Student: The target is a UTRA domain-containing protein from Pseudonocardiaceae, possibly just one domain of it: MLTVHQVRLRHEDELMAIPEVVAVTEHENAEMPLIRVFITGRPQRARIPAVLDGYPVEVLIRRKRPF

The starting binder is a nanobody: QVQLQESGGGLVQAGGSLTLSCAVSGLTNNNYTIGWFRQAPGKEREFVAAISWLVGSTYYTDSVKGRFTISRDNAKNTVFLQMNSLKPEDTAVYYCAAAGGVLDDDEFKAEDFDYWGQGTQVTVSS

Predicted complex (target, then binder):
């Protein structure tokens, strides 16, 4: 089975090609390994998969802050 | 479409406990943040607690840490706020809210949430 690191490497370029995506990382949590996709804007518009090669995908929204 | 319904509010004596429930429907995936906000008379709506739907990460405003616990039901689509050691200053209308995705900071503001319930009144008597 692919590790979460291998899965991130496999999918990173296609995810980063999505205009709203600003970063893709993995989180190696012993209890729940997952892919993190950081976006600007709304997740439903970016159409990011909820699962990649058996790993959950967590979509994190970066917000602009004043200043 | 996402819908949120709060229940469990009421009148309670200081030092008492209440459990609020939020029934959530219409989720299209697992990447939501569900939170509780509260609004006391004459004040702005303030953040209380949040939980990420997918991973279950929890967040609390400082004034409720150690007294309130947010959780989600394994039977799915329900979020709970267990409120212990209630104080008169906890008196407010409590709102359940949802944001699409996990918010990438530790400051939760009402404008970050897209969907809102009707609110449930919590009154803590001294």
């Amino acid at each position: 089975m692919l590790t979460v690191h291998q899965v991130r490497l496999r999918h990173e370029d296609e995810l980063m090609a999505i205009p709203e995506v600003v970063a893709v990382t993995e989180h190696e949590n012993a209890e729940m390994p997952l892919i993190r996709v950081f976006i600007t804007g709304r997740p439903q518009r970016a159409r990011i998969p909820a699962v990649l090669d058996g790993y959950p995908v967590e979509v994190l929204i970066r917000r602009k802050r004043p200043f | 479409q996402v819908q949120l319904q709060e229940s469990g509010g009421g009148l309670v004596q200081a030092g008492g406990s209440l459990t609020l429930s939020c029934a959530v429907s219409g989720l299209t995936n697992n990447n939501y943040t569900i939170g509780w906000f509260r609004q006391a008379p004459g004040k702005e709506r303030e953040f209380v607690a949040a939980i990420s739907w997918l991973v279950g990460s929890t967040y609390y405003t400082d004034s409720v840490k150690g007294r309130f616990t947010i959780s989600r039901d394994n039977a799915k689509n329900t979020v709970f706020l267990q409120m212990n050691s209630l104080k008169p200053e906890d008196t407010a209308v409590y709102y359940c809210a949802a944001a699409g995705g996990v918010l990438d900071d530790d400051e939760f503001k009402a404008e970050d949430f897209d969907y809102w319930g009707q609110g449930t009144q919590v009154t803590v008597s001294s």

How does it sit on the target?

Tutor: The predictions give it no reliable placement. All structures here, and all verdicts on whether binding rises, falls or holds, are computed rather than measured. Numbering runs sequentially along each chain, not by an antibody scheme. Each mutant is compared with the current lead, initially this starting design.

Student: What does N31K do in the binder's CDR1?

Tutor: It is expected to reduce affinity. A short neutral amide becomes a long, positive side chain, but neither version docks convincingly, so no contact explains the loss.

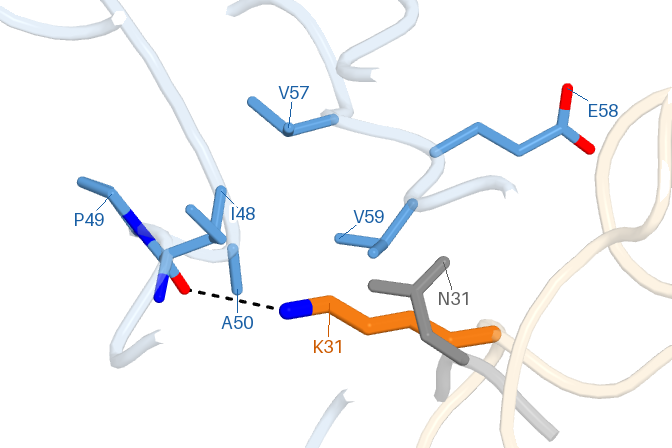
N31K, with the old side chain gray, the new one orange, and target residues I48, P49, A50, V57, E58 and V59 blue. These views use one predicted model apiece and draw its polar contacts as dashes; the text follows the consensus of the predictions, so the two can differ.

Student: And D112G with Y115F, in CDR3?

Tutor: That pair is expected to reduce affinity. It removes a carboxylate and an aromatic hydroxyl together, and their effects cannot be separated.

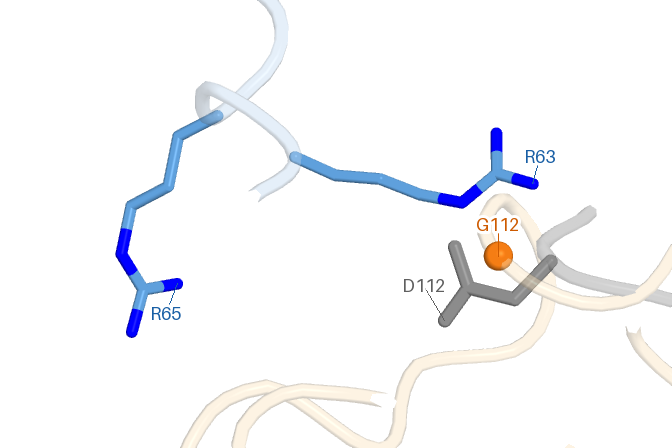
D112G with target residues R63 and R65.

Student: What about D112N alone?

Tutor: Affinity is expected to fall. Asparagine keeps roughly the shape of aspartate without its charge, which suggests the charge matters, though there is no dependable pose to show a partner.

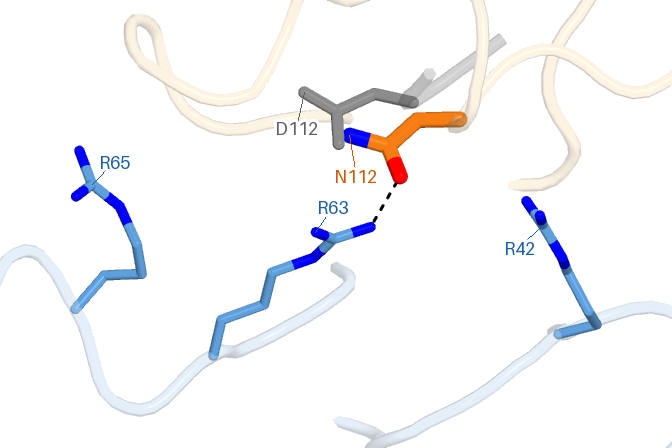
D112N with target residues R42, R63 and R65.

Student: How does N31D fare alongside D105L?

Tutor: This mutant is expected to reduce affinity. CDR1 gains an acid while CDR3 trades one for a hydrophobic side chain, and the binder's placement stays unresolved.

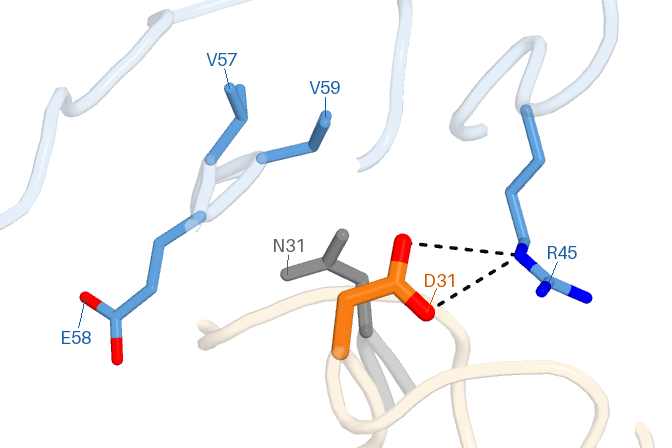
N31D and the target's R45, V57, E58 and V59.

Student: Suppose CDR3 takes G101S and D104R.

Tutor: Reduced affinity is predicted. Serine restricts a flexible backbone position and arginine reverses a charge. Either could be responsible.

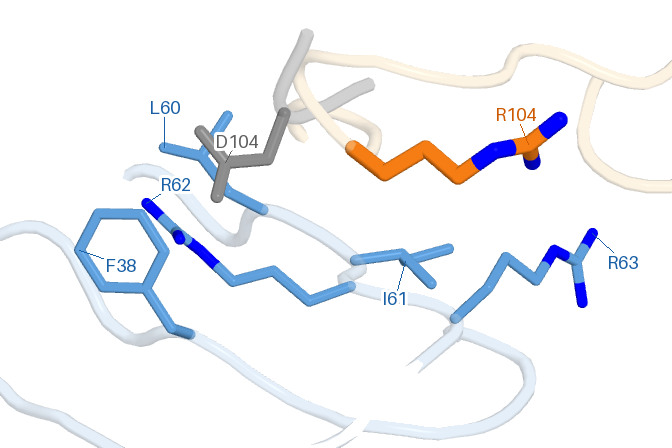
D104R with target residues F38, L60, I61, R62 and R63.

Student: What of L54I in CDR2 with V102F in CDR3?

Tutor: Together they are expected to reduce affinity. Both positions remain hydrophobic, one branching differently and the other growing a ring, but without a credible complex the cause is unclear.

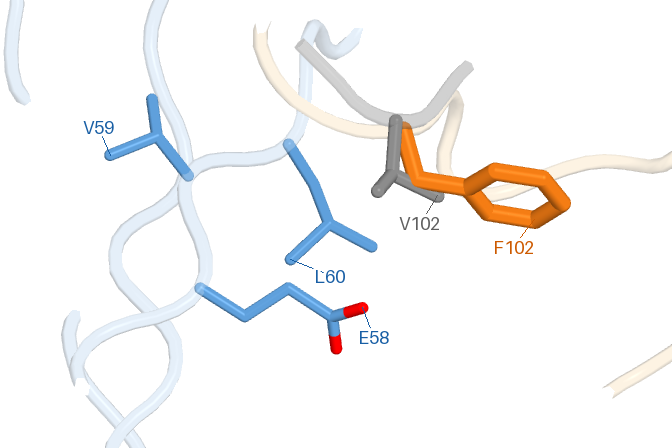
V102F and the target's E58, V59 and L60.

Student: And G101F by itself?

Tutor: Predicted affinity is about unchanged. Adding a large ring to this part of CDR3 does not settle the binder onto a site, and the replacement is not kept.

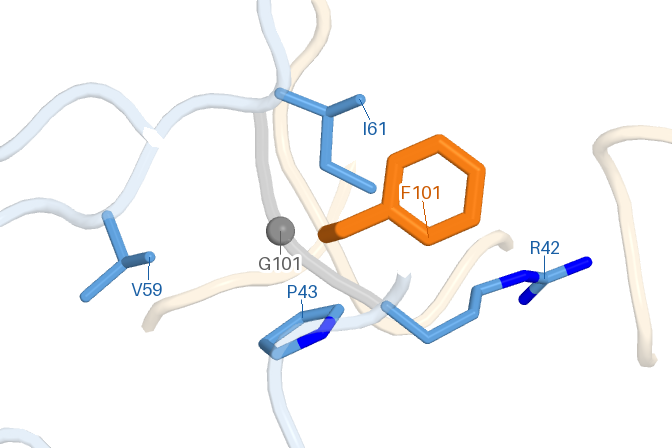
G101F with target residues R42, P43, V59 and I61.

Student: What does phenylalanine do in D104F?

Tutor: It too is expected to leave affinity much as it is. In this poorly placed binder, exchanging the acid for a ring brings no evident cost or benefit.

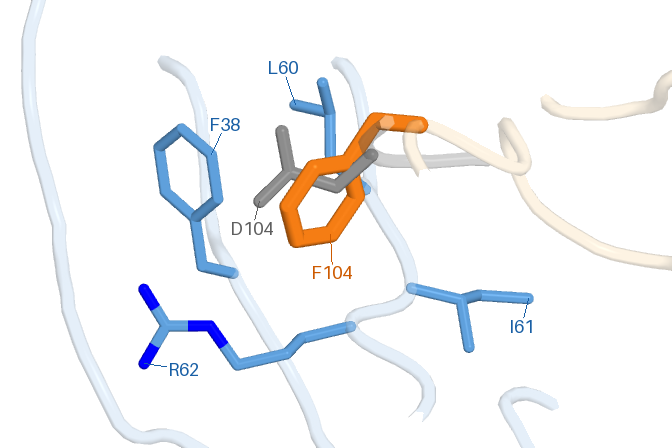
D104F and the target's F38, L60, I61 and R62.

Student: How about D112S?

Tutor: This replacement is expected to reduce affinity. Serine is small and can hydrogen bond, so polarity alone seems a poor substitute for the negative charge.

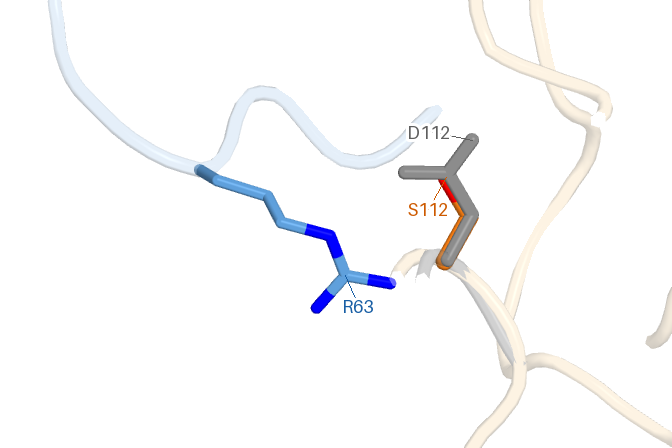
D112S with target residue R63, the old binder laid onto the new pose.

Student: What happens with G101L and E107H?

Tutor: Affinity is expected to hold roughly steady. CDR3 gains a hydrophobic side chain and swaps an acid for an imidazole, still without a clear binding mode. Neither replacement is retained.

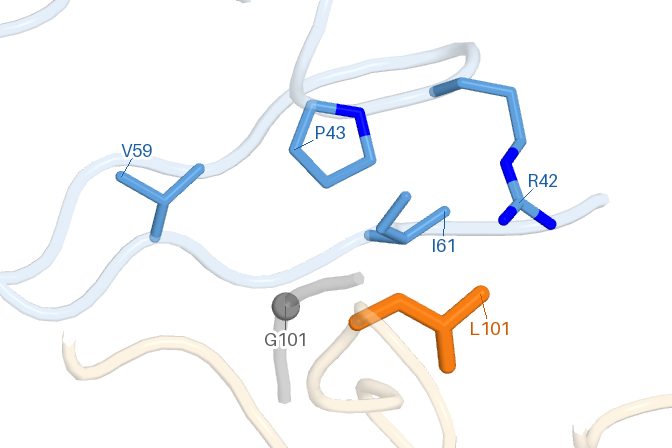
G101L with target residues R42, P43, V59 and I61.

Student: And D112M?

Tutor: It is expected to reduce affinity. Flexible, nonpolar methionine joins asparagine and serine as uncharged replacements that fall short of aspartate. The starting design is still the current lead.

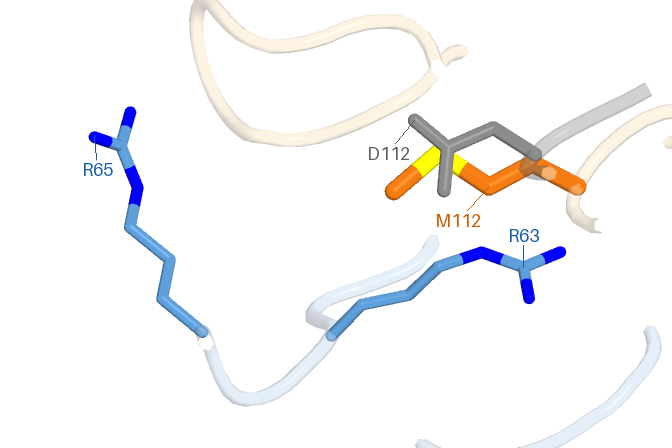
D112M and the target's R63 and R65.

Student: What does G100Q do in CDR3?

Tutor: It is expected to enhance affinity, and this mutant becomes the current lead. With glycine the binder has no settled position, whereas Q100 rests against P43 and Q44 in a target helix. Glutamine offers a packing surface that glycine lacks and also limits backbone freedom, and either effect may help seat the loop.

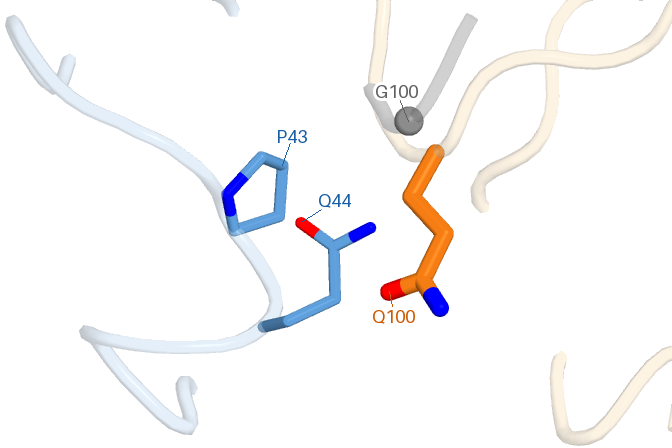
G100Q with target residues P43 and Q44.

Student: On that background, what about V102F and L103M?

Tutor: They are expected to reduce affinity. In the current lead, binder V102 lies against target E58 and forms backbone hydrogen bonds with V59 and I61, as neighbouring strands do in a sheet. Binder L103 touches target I61 and R63. The mutant loses its defined pose. Perhaps the ring crowds the strand pairing, although methionine could also be to blame.

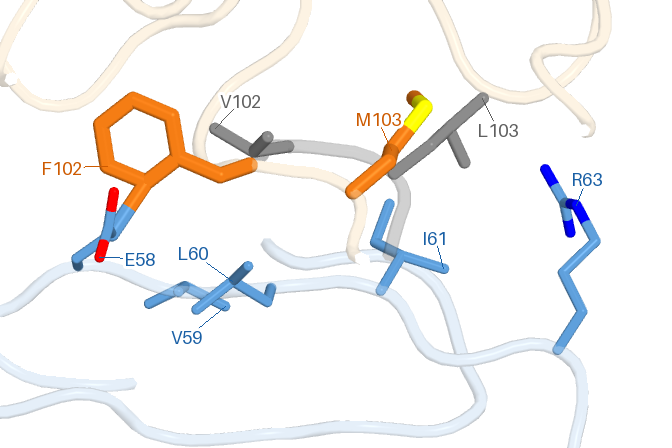
V102F and L103M with target residues E58, V59, L60, I61 and R63.

Student: And smaller side chains, L103A with D104G?

Tutor: These are expected to reduce affinity sharply. Binder D104 sits against target F38 and R62, forms a salt bridge with R62, and pairs its backbone with I61. The replacements remove that carboxylate and most of the neighbouring leucine, and no trustworthy pose remains. Lost side-chain contacts and a looser backbone are both plausible causes.

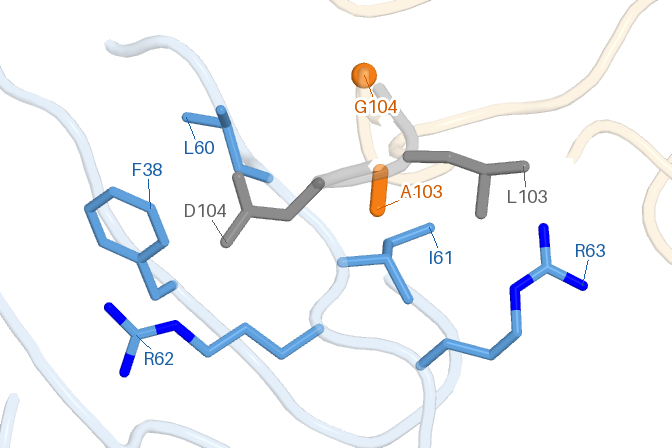
D104G and L103A with target residues F38, L60, I61, R62 and R63, the mutant laid onto the earlier design's pose.

Student: What comes of A99F with K109R, both in CDR3?

Tutor: This pair is expected to enhance affinity greatly, and both pass into the current lead. Binder A99 has no consistent target contact, while F99 reaches target I61, a good hydrophobic partner for a ring. Binder K109 only grazes target R63, and R109 comes close to it, putting two positive charges together. The new hydrophobic contact is the easier explanation, but arginines can stack despite their charge, and neither replacement is tested alone.

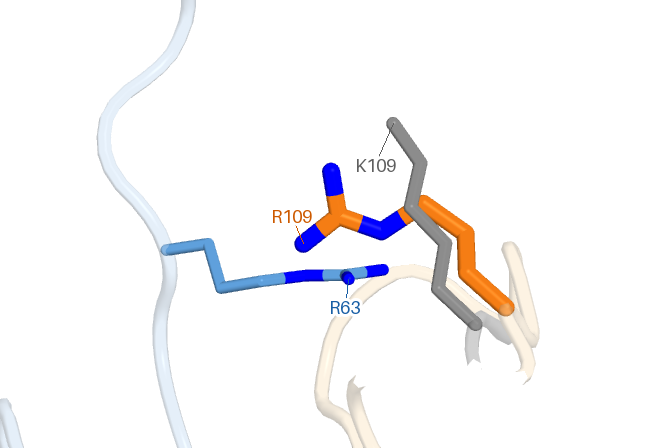
K109R with target residue R63.

Student: How do V102S and D105A fare?

Tutor: They are expected to enhance affinity, and the current lead takes both. Binder S102 keeps valine's packing against target E58 and L60 and its backbone bonds to V59 and I61, while adding a hydrogen bond to E58. A small hydroxyl suits a spot beside a carboxylate. Binder D105, however, gives up a salt bridge to target R63, which A105 hardly reaches.

Elsewhere, binder R109 now packs against target R63, and binder E111 gains a backbone hydrogen bond to target R42. The binder loses the hydrogen bond from its N31 to the backbone of target V57, along with the packing of its L54 against target P56 and its L103 against target R63. The benefit may reflect this whole adjustment.

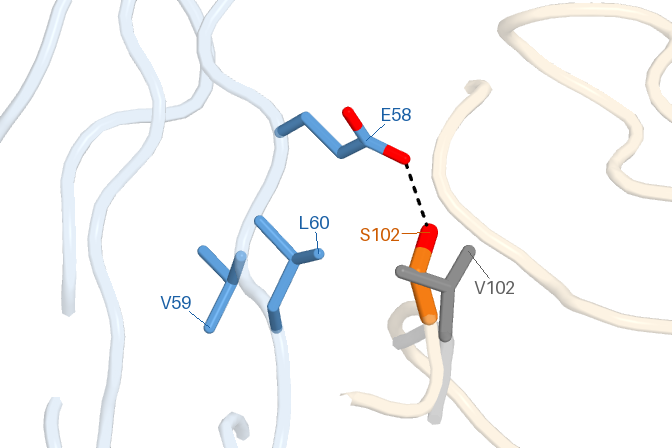
V102S and the target's E58, V59 and L60.

Student: What about D104M?

Tutor: A large reduction in affinity is expected. The salt bridge to target R62 and the packing against F38 and R62 disappear, and the pose shifts. M104 takes over the contacts that binder S102 makes with the strand, touching target E58 and L60 and pairing with the backbone of V59 and I61. Binder F99 and L103 meet target P43, and L103 also meets V59. Meanwhile binder N31 and L54 leave target E58, and N31 loses its bond to the V59 backbone.

The aspartate probably helps hold the loop in register along the strand. That would also fit the neutral result of D104F, made in a binder with no established register to lose.

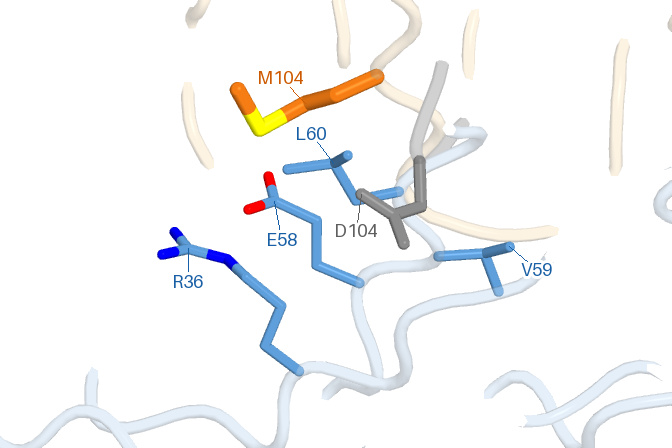
D104M with target residues R36, E58, V59 and L60, the old binder laid onto the new pose.

Student: And S102W with D112W?

Tutor: The pair is expected to reduce affinity severely. Binder S102 loses the hydroxyl suited to target E58. Binder D112, which has a backbone hydrogen bond to target R42 and a salt bridge to R63, loses its charge. The mutant cannot be placed reliably, and either tryptophan's bulk or the missing polar contacts could account for that.

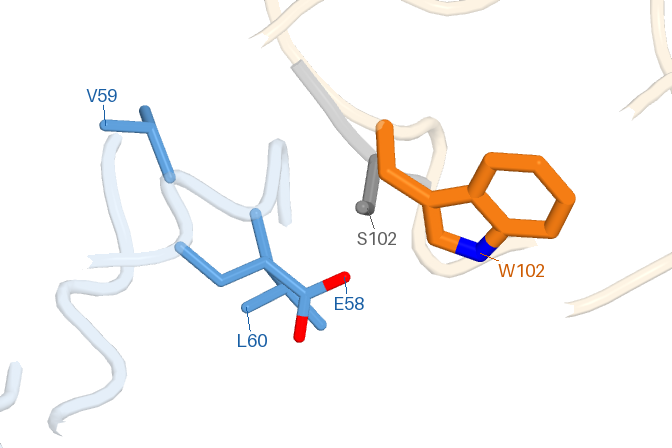
S102W with target residues E58, V59 and L60.

Student: What about F99Y with D112N?

Tutor: This mutant is also expected to reduce affinity greatly, and its pose becomes uncertain. Tyrosine adds a hydroxyl to the ring that lies against nonpolar target I61, and asparagine cannot make the salt bridge to target R63. D112N is already unfavorable alone in the starting design, so the tyrosine's share is unknown.

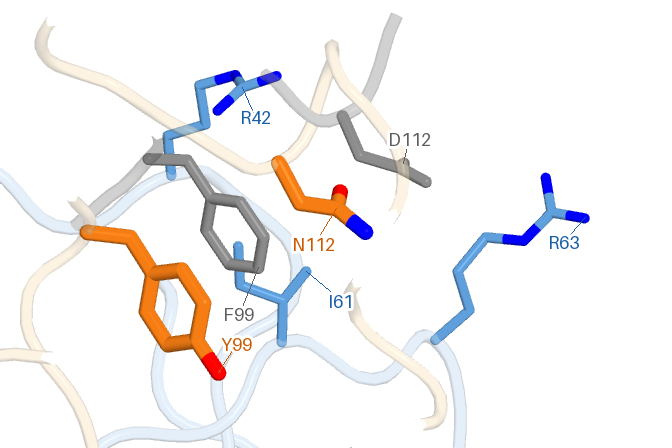
D112N and F99Y with target residues R42, I61 and R63.

Student: Which design comes out best overall?

Tutor: The one carrying A99F, G100Q, V102S, D105A and K109R, all in CDR3. Together they are expected to enhance affinity greatly over the start, and the interface is predicted with confidence.

Its sequence is: QVQLQESGGGLVQAGGSLTLSCAVSGLTNNNYTIGWFRQAPGKEREFVAAISWLVGSTYYTDSVKGRFTISRDNAKNTVFLQMNSLKPEDTAVYYCAAFQGSLDADEFRAEDFDYWGQGTQVTVSS

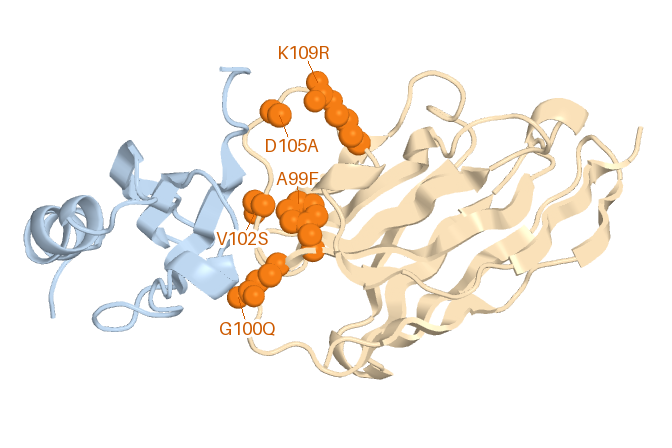
The final complex, with the target pale blue, the binder pale orange, and side chains that differ from the start as orange spheres.

Student: So what does this target want from a binder?

Tutor: The predictions favor a CDR3 that pairs its backbone with the target strand at V59 and I61, through binder positions 102 and 104. At 102 they favor a small side chain able to hydrogen bond with target E58, and at 104 an aspartate facing target R62. Binder Q100 supplies packing against the target helix at P43, and a nonpolar ring at binder position 99 covers target I61. From the other loops, N31 and L54 rest against target E58.

The target's arginines call for acids as well: binder D112 pairs with target R63, and binder D114 with target R42. The backbones of binder E107, E111 and D112 add hydrogen bonds to these arginines. Charge matching is not the whole story, since the best design gives up its D105 and places its R109 against target R63.

The predictions argue against removing the charge at binder position 112, or replacing D104 once the loop is seated. Large aromatics at 102 and a trimmed L103 also look unfavorable, though that evidence comes only from paired replacements.